Questions on a nanobody and a MarR family regulator

The target is a MarR family winged helix-turn-helix transcriptional regulator from Eubacteriales.

Target sequence: MYNLTHTQFVILAVIEELTEQKICVTQKKISDFSMIDVMTISSTVRLLEKKELICRLPSKTDTRANSLSNTKVGKETLSKAVKTVDKIDAEFFFENKQKNTDFQKDLLRLIRKNKEI

Starting nanobody, numbered sequentially along the chain: QVKLEESGGGLVQAGGSLRLSCAASERASRIYHMAWFRQAPGAEREFVAVISGGGGYTYYADSVKGRFTISRDNAKVTVYLQMNNLKREDTAVYFCAVDLDGGGNIYGQRDVYWGQGTQVTVSS

Predicted starting complex, target first:
Amino acid sequence: MYNLTHTQFVILAVIEELTEQKICVTQKKISDFSMIDVMTISSTVRLLEKKELICRLPSKTDTRANSLSNTKVGKETLSKAVKTVDKIDAEFFFENKQKNTDFQKDLLRLIRKNKEI
Amino acid sequence: QVKLEESGGGLVQAGGSLRLSCAASERASRIYHMAWFRQAPGAEREFVAVISGGGGYTYYADSVKGRFTISRDNAKVTVYLQMNNLKREDTAVYFCAVDLDGGGNIYGQRDVYWGQGTQVTVSS
């Protein structure tokens, strides 16, 4: 079982979405996109790196800068979690819904995309 | 304080092979990445290869893909670089680098620990 926390799942999903938009993925951008504070992003990214679900690659625009990316295992884990979230997602969103509608739309778009794969 | 001890450099003919080693004086659990860089005379230090702390992820510079293989032995806290089909342009001082606890920028060469370097010379 993939065994992802909510925050871990969101970060994998945001990394995948930003990567598809061809945006250089930084912790600040993940924080801005998800509306999760940078301290929580930083600590969670460290855990995801340790699990090898994400990795650091050189940025295409500045090879001395880091860009975050989902590994092959990270993408597989996200895909499995998206299928599971279909039933839980509705309950979770209604109970823990925040005012960030752009985040909700982007997360739902990602879930929809991953189900087509 | 992290001590990195590199070995395995030397003189080799083009088409030959060498295996570099770098032993770290730190617990494997603290190491997020182990990497190799190289610096040719008159050039800036450049990235060669990186391996994750668990060994499940590797990434290579385009110039060495298919020829070089990075690996690690966590029990010995040692990273290796197997260099095959060596070319003259591979001549450089090779440096081992590590970042600890996820605090470094391996590609930007910031907050990383370095070895002393080992010379690799490829002759015709």

All structures and binding effects here are computed predictions, not experimental measurements.

Q: The binder's Gly54 (CDR2) and Gly108 (CDR3) make backbone hydrogen bonds to target Glu52 and Arg64, respectively. Can the Gly54→Leu, Gly108→Arg variant out-bind the starting design in prediction?

A: No, it falls far short. No reliable pose emerges, and the contacts do not explain why. The starting design remains the current lead.

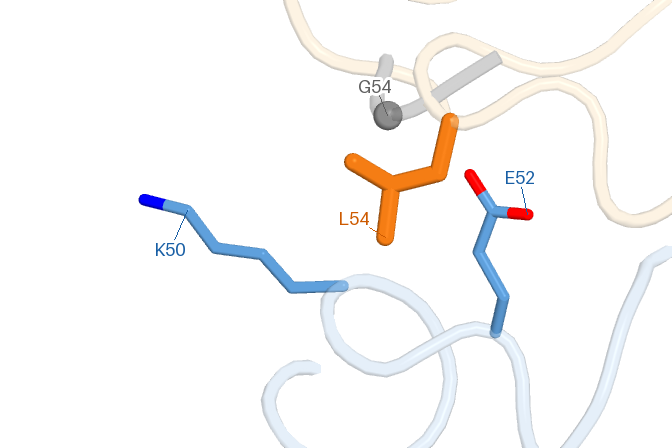
Gly54→Leu near target Lys50 and Glu52, with the old side chain gray, the new one orange and target residues blue. Each close-up shows one of several predicted models, with close polar atoms joined by dashes; the description keeps to bonds found in a majority of the models.

Q: In CDR3, Asn105 hydrogen-bonds to target Asn66 and the Arg64 backbone, while Tyr107 bonds to the target's Arg56 backbone and lies against Arg56, Leu57 and Pro58. Tighter or looser predicted binding after Asn105→Arg and Tyr107→Ser?

A: Much looser, with no dependable placement. Serine probably cannot cover the surface that the ring did.

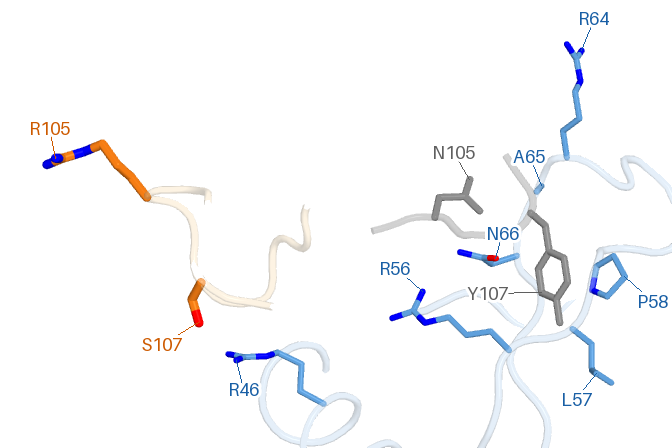
Tyr107→Ser and Asn105→Arg, overlaid on the earlier pose near target Arg56, Pro58, Arg64 and Asn66.

Q: Tyr32 in CDR1 rests on the target's helical Arg46, Glu49 and Lys50. Does Tyr32→Leu, with Asn105→Glu and Tyr107→Lys at the same CDR3 contacts, give a variant expected to bind less or more avidly than the current lead?

A: Far less avidly. The model cannot place it convincingly, perhaps because two broad aromatic contacts vanish together.

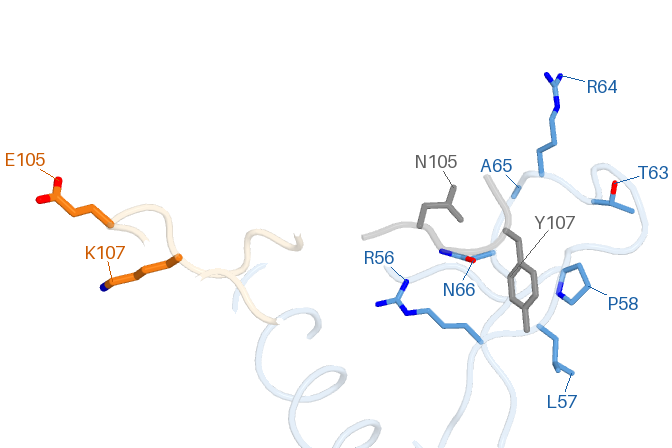
Tyr107→Lys and Asn105→Glu, overlaid on the earlier pose near target Arg56, Pro58, Arg64 and Asn66.

Q: In CDR2, Ser52 hydrogen-bonds to and presses against target Glu52, which Gly55 only grazes. Does Ser52→Gly with Gly55→Ala improve predicted binding, or is it a liability?

A: It's a severe liability, leaving the pose uncertain. Losing the hydroxyl that pairs with the target's glutamate may contribute.

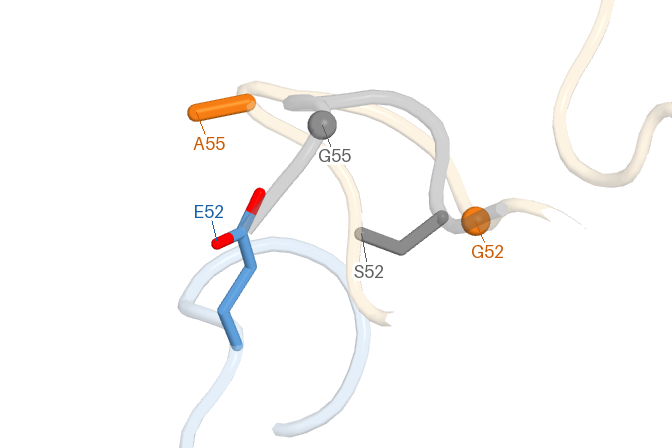
Ser52→Gly and Gly55→Ala beside target Glu52.

Q: Besides Tyr32 on the target helix, Tyr57 of CDR2 meets target Cys55 and Leu57, and Tyr59 meets target Leu57 and Pro58. Could you tell me whether Tyr32→Trp, Tyr57→Gln and Tyr59→Met improve modelled affinity?

A: No, it drops sharply, and no convincing complex forms. Three packing surfaces change at once, so the cause cannot be isolated.

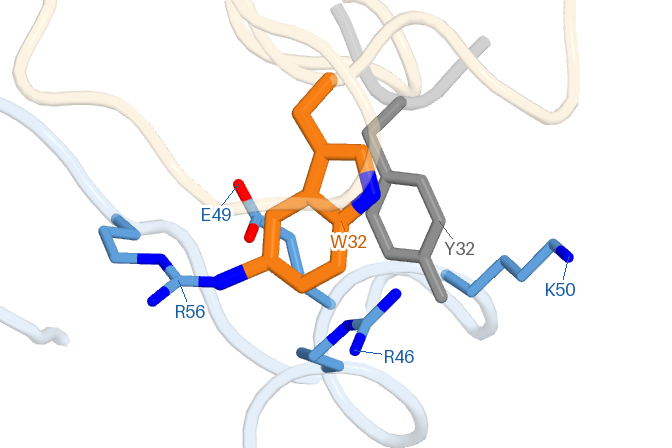
Tyr32→Trp among target Arg46, Glu49, Lys50 and Arg56.

Q: The backbone of Gly56 (CDR2) bonds to target Glu52, Gly102 (CDR3) brushes target Arg56, and Tyr107 grips the target's Arg56–Pro58 stretch. Can the Gly56→Asp, Gly102→Asp, Tyr107→Phe variant out-bind the current lead in prediction?

A: No, it falls well short, without a trustworthy pose. Phenylalanine keeps the ring but lacks the hydroxyl, which may matter, as may either aspartate.

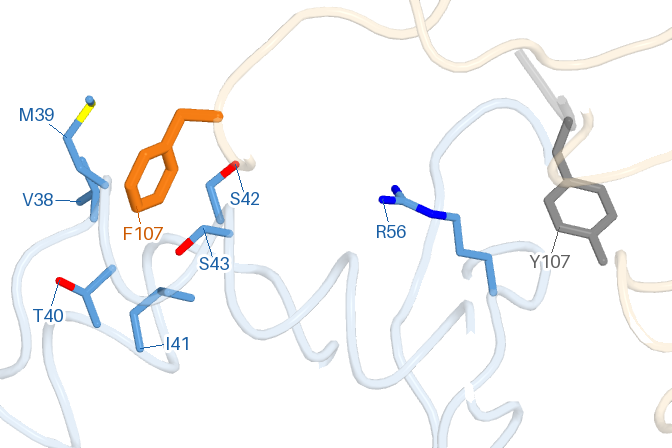
Tyr107→Phe, overlaid on the earlier pose, with target Val38 through Ser43 and Arg56.

Q: His33 in CDR1 scarcely reaches target Glu49 and Arg56, while the backbones of Gly56 and Gly108 bond to target Glu52 and Arg64. Tighter or looser predicted binding after His33→Tyr, Gly56→Glu and Gly108→Arg?

A: Much tighter, and this variant becomes the current lead. Tyr33 lies against target Glu49 and hydrogen-bonds to both it and the Arg56 backbone. Binder Glu56 and Arg108 lose the glycines' bonds and make only glancing contact. Elsewhere, the binder's Ile31 and Gly103 backbones gain bonds to target Lys50 and Glu49, and framework Phe47 settles on target Pro58.

The longer tyrosine plausibly spans a gap between target helix and strand that histidine could not, though no replacement is tested alone. Gly108→Arg also appeared in the first variant, so it is tolerated in at least some company.

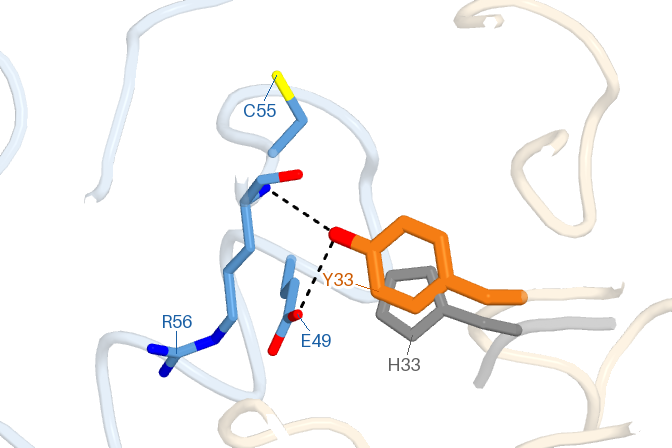
His33→Tyr beside target Glu49, Cys55 and Arg56.

Q: Binder Tyr57 covers target Cys55 and Leu57, and Asp101 in CDR3 lightly touches target Arg46. Is the Tyr57→Thr, Asp101→Ser variant expected to bind less or more avidly than the current lead?

A: Far less avidly, with no settled pose. Aspartate may supply a useful negative charge near the arginine, or support its own loop.

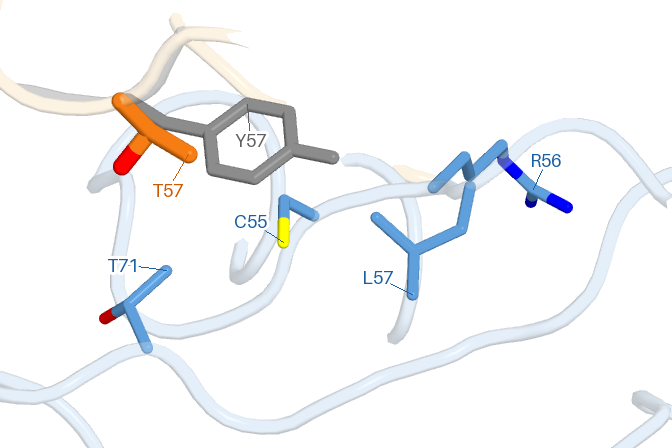
Tyr57→Thr, overlaid on the earlier pose near target Cys55, Arg56, Leu57 and Thr71.

Q: Arg30 in CDR1 skims target Lys50, and the backbones of Gly54 and Gly103 bond to target Glu52 and Glu49. Do Arg30→Ser, Gly54→Ala and Gly103→Glu improve predicted binding, or are they a liability?

A: They are a heavy liability, and the docking is unreliable. A side chain at binder position 103 might disturb the loop, and an acidic one could repel target Glu49.

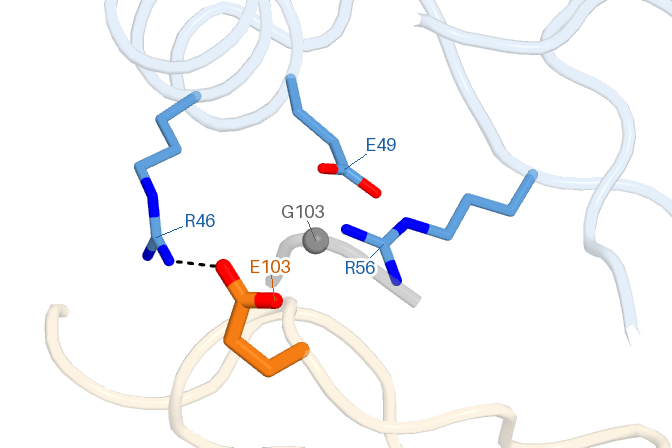
Gly103→Glu near target Arg46, Glu49 and Arg56.

Q: Gly103 bonds to target Glu49, and Tyr107 now touches target Asn66 as well as Arg56–Pro58. Would you tell me whether Gly103→Asn and Tyr107→Leu improve computed affinity?

A: No, it drops steeply, and no credible arrangement is found. Leucine offers neither a flat ring nor a hydroxyl, and asparagine may constrain the loop.

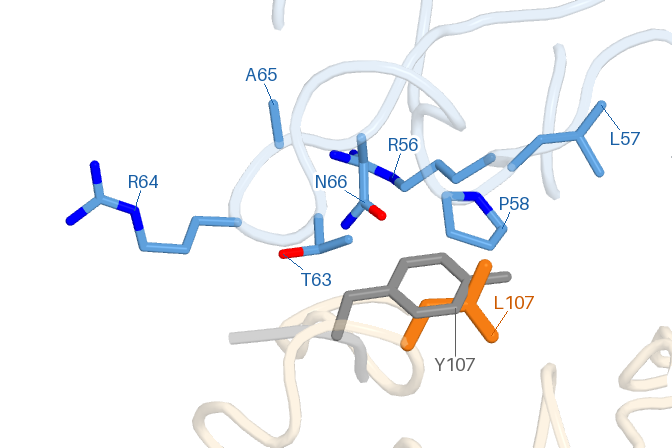
Tyr107→Leu near target Arg56, Leu57, Pro58, Arg64 and Asn66.

Q: Gly54 bonds to target Glu52 through its backbone, and Tyr57 sits on target Cys55 and Leu57. Can the Gly54→Leu, Tyr57→Thr variant out-bind the current lead in prediction?

A: Yes, it can, and it takes over as the current lead. Leu54 keeps the backbone bond and adds packing against target Glu52, while Thr57 retains only the Cys55 contact. The binder's Gly53 backbone gains a bond to Glu52, and in this design the Glu56 backbone makes one too. CDR2 seems to close more snugly around that glutamate.

Both replacements appeared earlier in variants that fared badly, so their partners and background evidently matter. In particular, suspicion for the Tyr57→Thr, Asp101→Ser result shifts toward the lost aspartate.

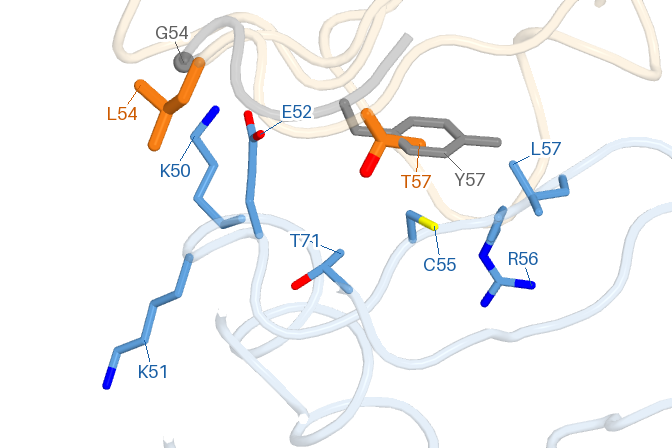
Tyr57→Thr and Gly54→Leu near target Lys50, Glu52, Cys55 and Leu57.

Q: The backbones of Ile31 and Gly103 bond to target Lys50 and Glu49, and Tyr32 leans on that same helix. Tighter or looser predicted binding after Ile31→Ala, Tyr32→Phe and Gly103→Pro?

A: Far looser, with the pose in doubt. Proline stiffens the backbone and has no amide hydrogen to donate, which could break the link to target Glu49.

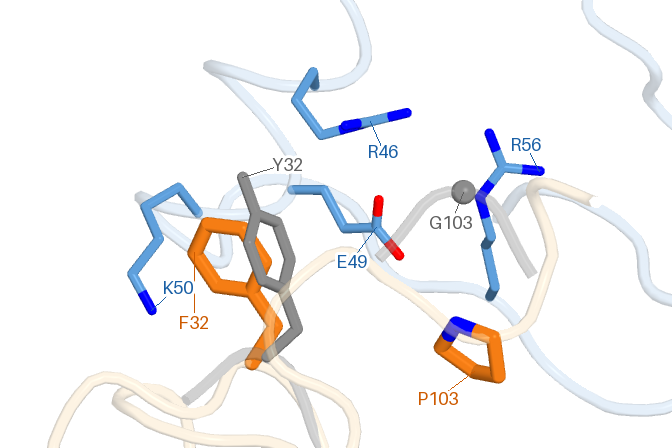
Tyr32→Phe and Gly103→Pro, overlaid on the earlier pose near target Arg46, Glu49, Lys50 and Arg56.

Q: Gly53 and Gly103 make backbone bonds to target Glu52 and Glu49, and Gly104 just reaches target Arg56 and Asn66. Is the Gly53→Asn, Gly103→Asp, Gly104→Asn variant expected to bind less or more avidly than the current lead?

A: Much less avidly, and it finds no clear position. These loops may need backbone shapes that come easily only to glycine.

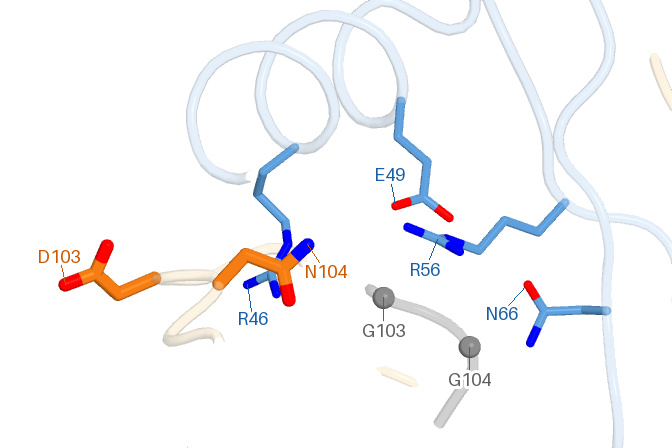
Gly104→Asn and Gly103→Asp, overlaid on the earlier pose near target Arg46, Glu49, Arg56 and Asn66.

Q: Binder Leu54 and Glu56 both bond to and nestle against target Glu52, while Tyr107 now also reaches target Arg64. Do Leu54→Ala, Glu56→Leu and Tyr107→Phe improve predicted binding, or are they a liability?

A: They are a major liability, yielding no reliable complex. Thinner packing around target Glu52 and the missing tyrosine hydroxyl are both plausible causes.

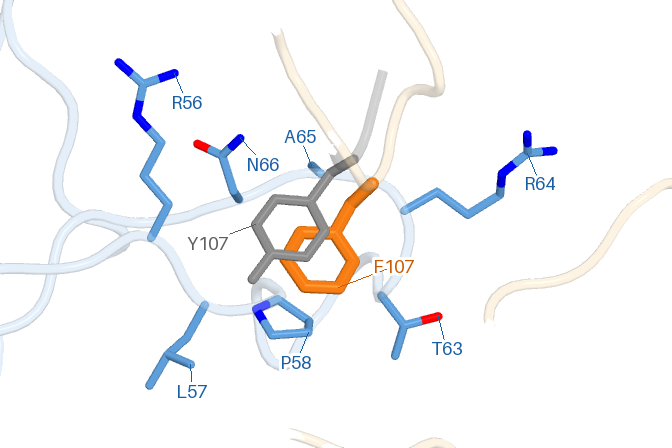
Tyr107→Phe near target Arg56, Leu57, Pro58, Arg64 and Asn66.

Q: The Gly53 backbone bonds to target Glu52, and Gly102 now grazes target Arg46 and Glu49. Could you say whether Gly53→Met and Gly102→Gln improve modelled affinity?

A: No, it falls greatly, and the placement is uncertain. There may be too little room for long side chains at one or both sites.

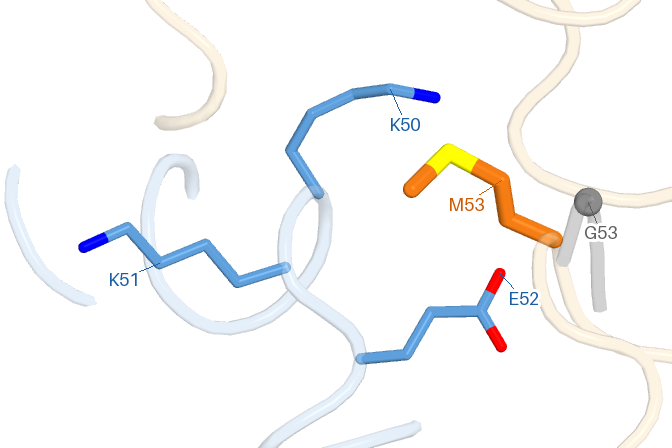
Gly53→Met, overlaid on the earlier pose near target Lys50, Lys51 and Glu52.

Q: Tyr33 links target Glu49 and Arg56, while Ser52 and Leu54 hold target Glu52. Can the Tyr33→Gln, Ser52→Gly, Leu54→Gly variant out-bind the current lead in prediction?

A: No, it falls far short, with no secure pose. Stripping side-chain contacts from both patches at once is the likely reason.

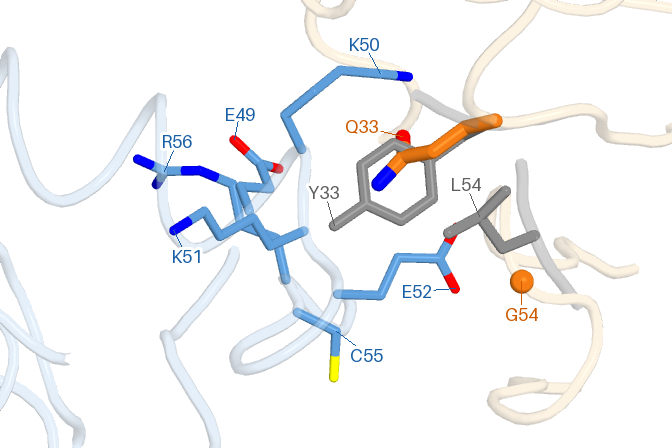
Tyr33→Gln and Leu54→Gly, overlaid on the earlier pose near target Glu49, Lys50, Glu52 and Arg56.

The best design overall carries His33→Tyr, Gly54→Leu, Gly56→Glu, Tyr57→Thr and Gly108→Arg. It is predicted to bind far better than the start, with moderate confidence in the interface.

Final sequence: QVKLEESGGGLVQAGGSLRLSCAASERASRIYYMAWFRQAPGAEREFVAVISGLGETTYYADSVKGRFTISRDNAKVTVYLQMNNLKREDTAVYFCAVDLDGGGNIYRQRDVYWGQGTQVTVSS

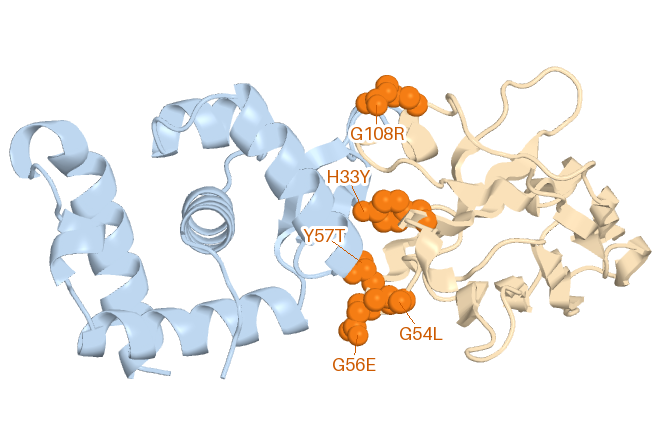
The whole final complex, with the target pale blue, the binder pale orange and side chains that differ from the start as orange spheres.

Q: What does this target want from a binder?

A: The predictions favor tyrosines across its helix and strand: binder Tyr32 on target Arg46, Glu49 and Lys50, Tyr33 bridging Glu49 and Arg56, Tyr59 on Leu57 and Pro58, and Tyr107 bonding to the Arg56 backbone. Around target Glu52 they favor a CDR2 rich in hydrogen bonds, from the Ser52 hydroxyl and the backbones of Gly53, Leu54 and Glu56, with the last two adding packing. A small threonine suffices at binder position 57. The framework also takes part, with Phe47 on target Pro58 and Glu44 forming a salt bridge to target Arg64.

The predictions argue against replacing binder Tyr32 or Tyr107, even with phenylalanine, removing Ser52 or Asp101, or adding side chains at Gly53, Gly102 and Gly103. Every variant changes several residues, however, so these warnings rest on combinations, and a replacement that fares badly in one setting can belong to a better design in another.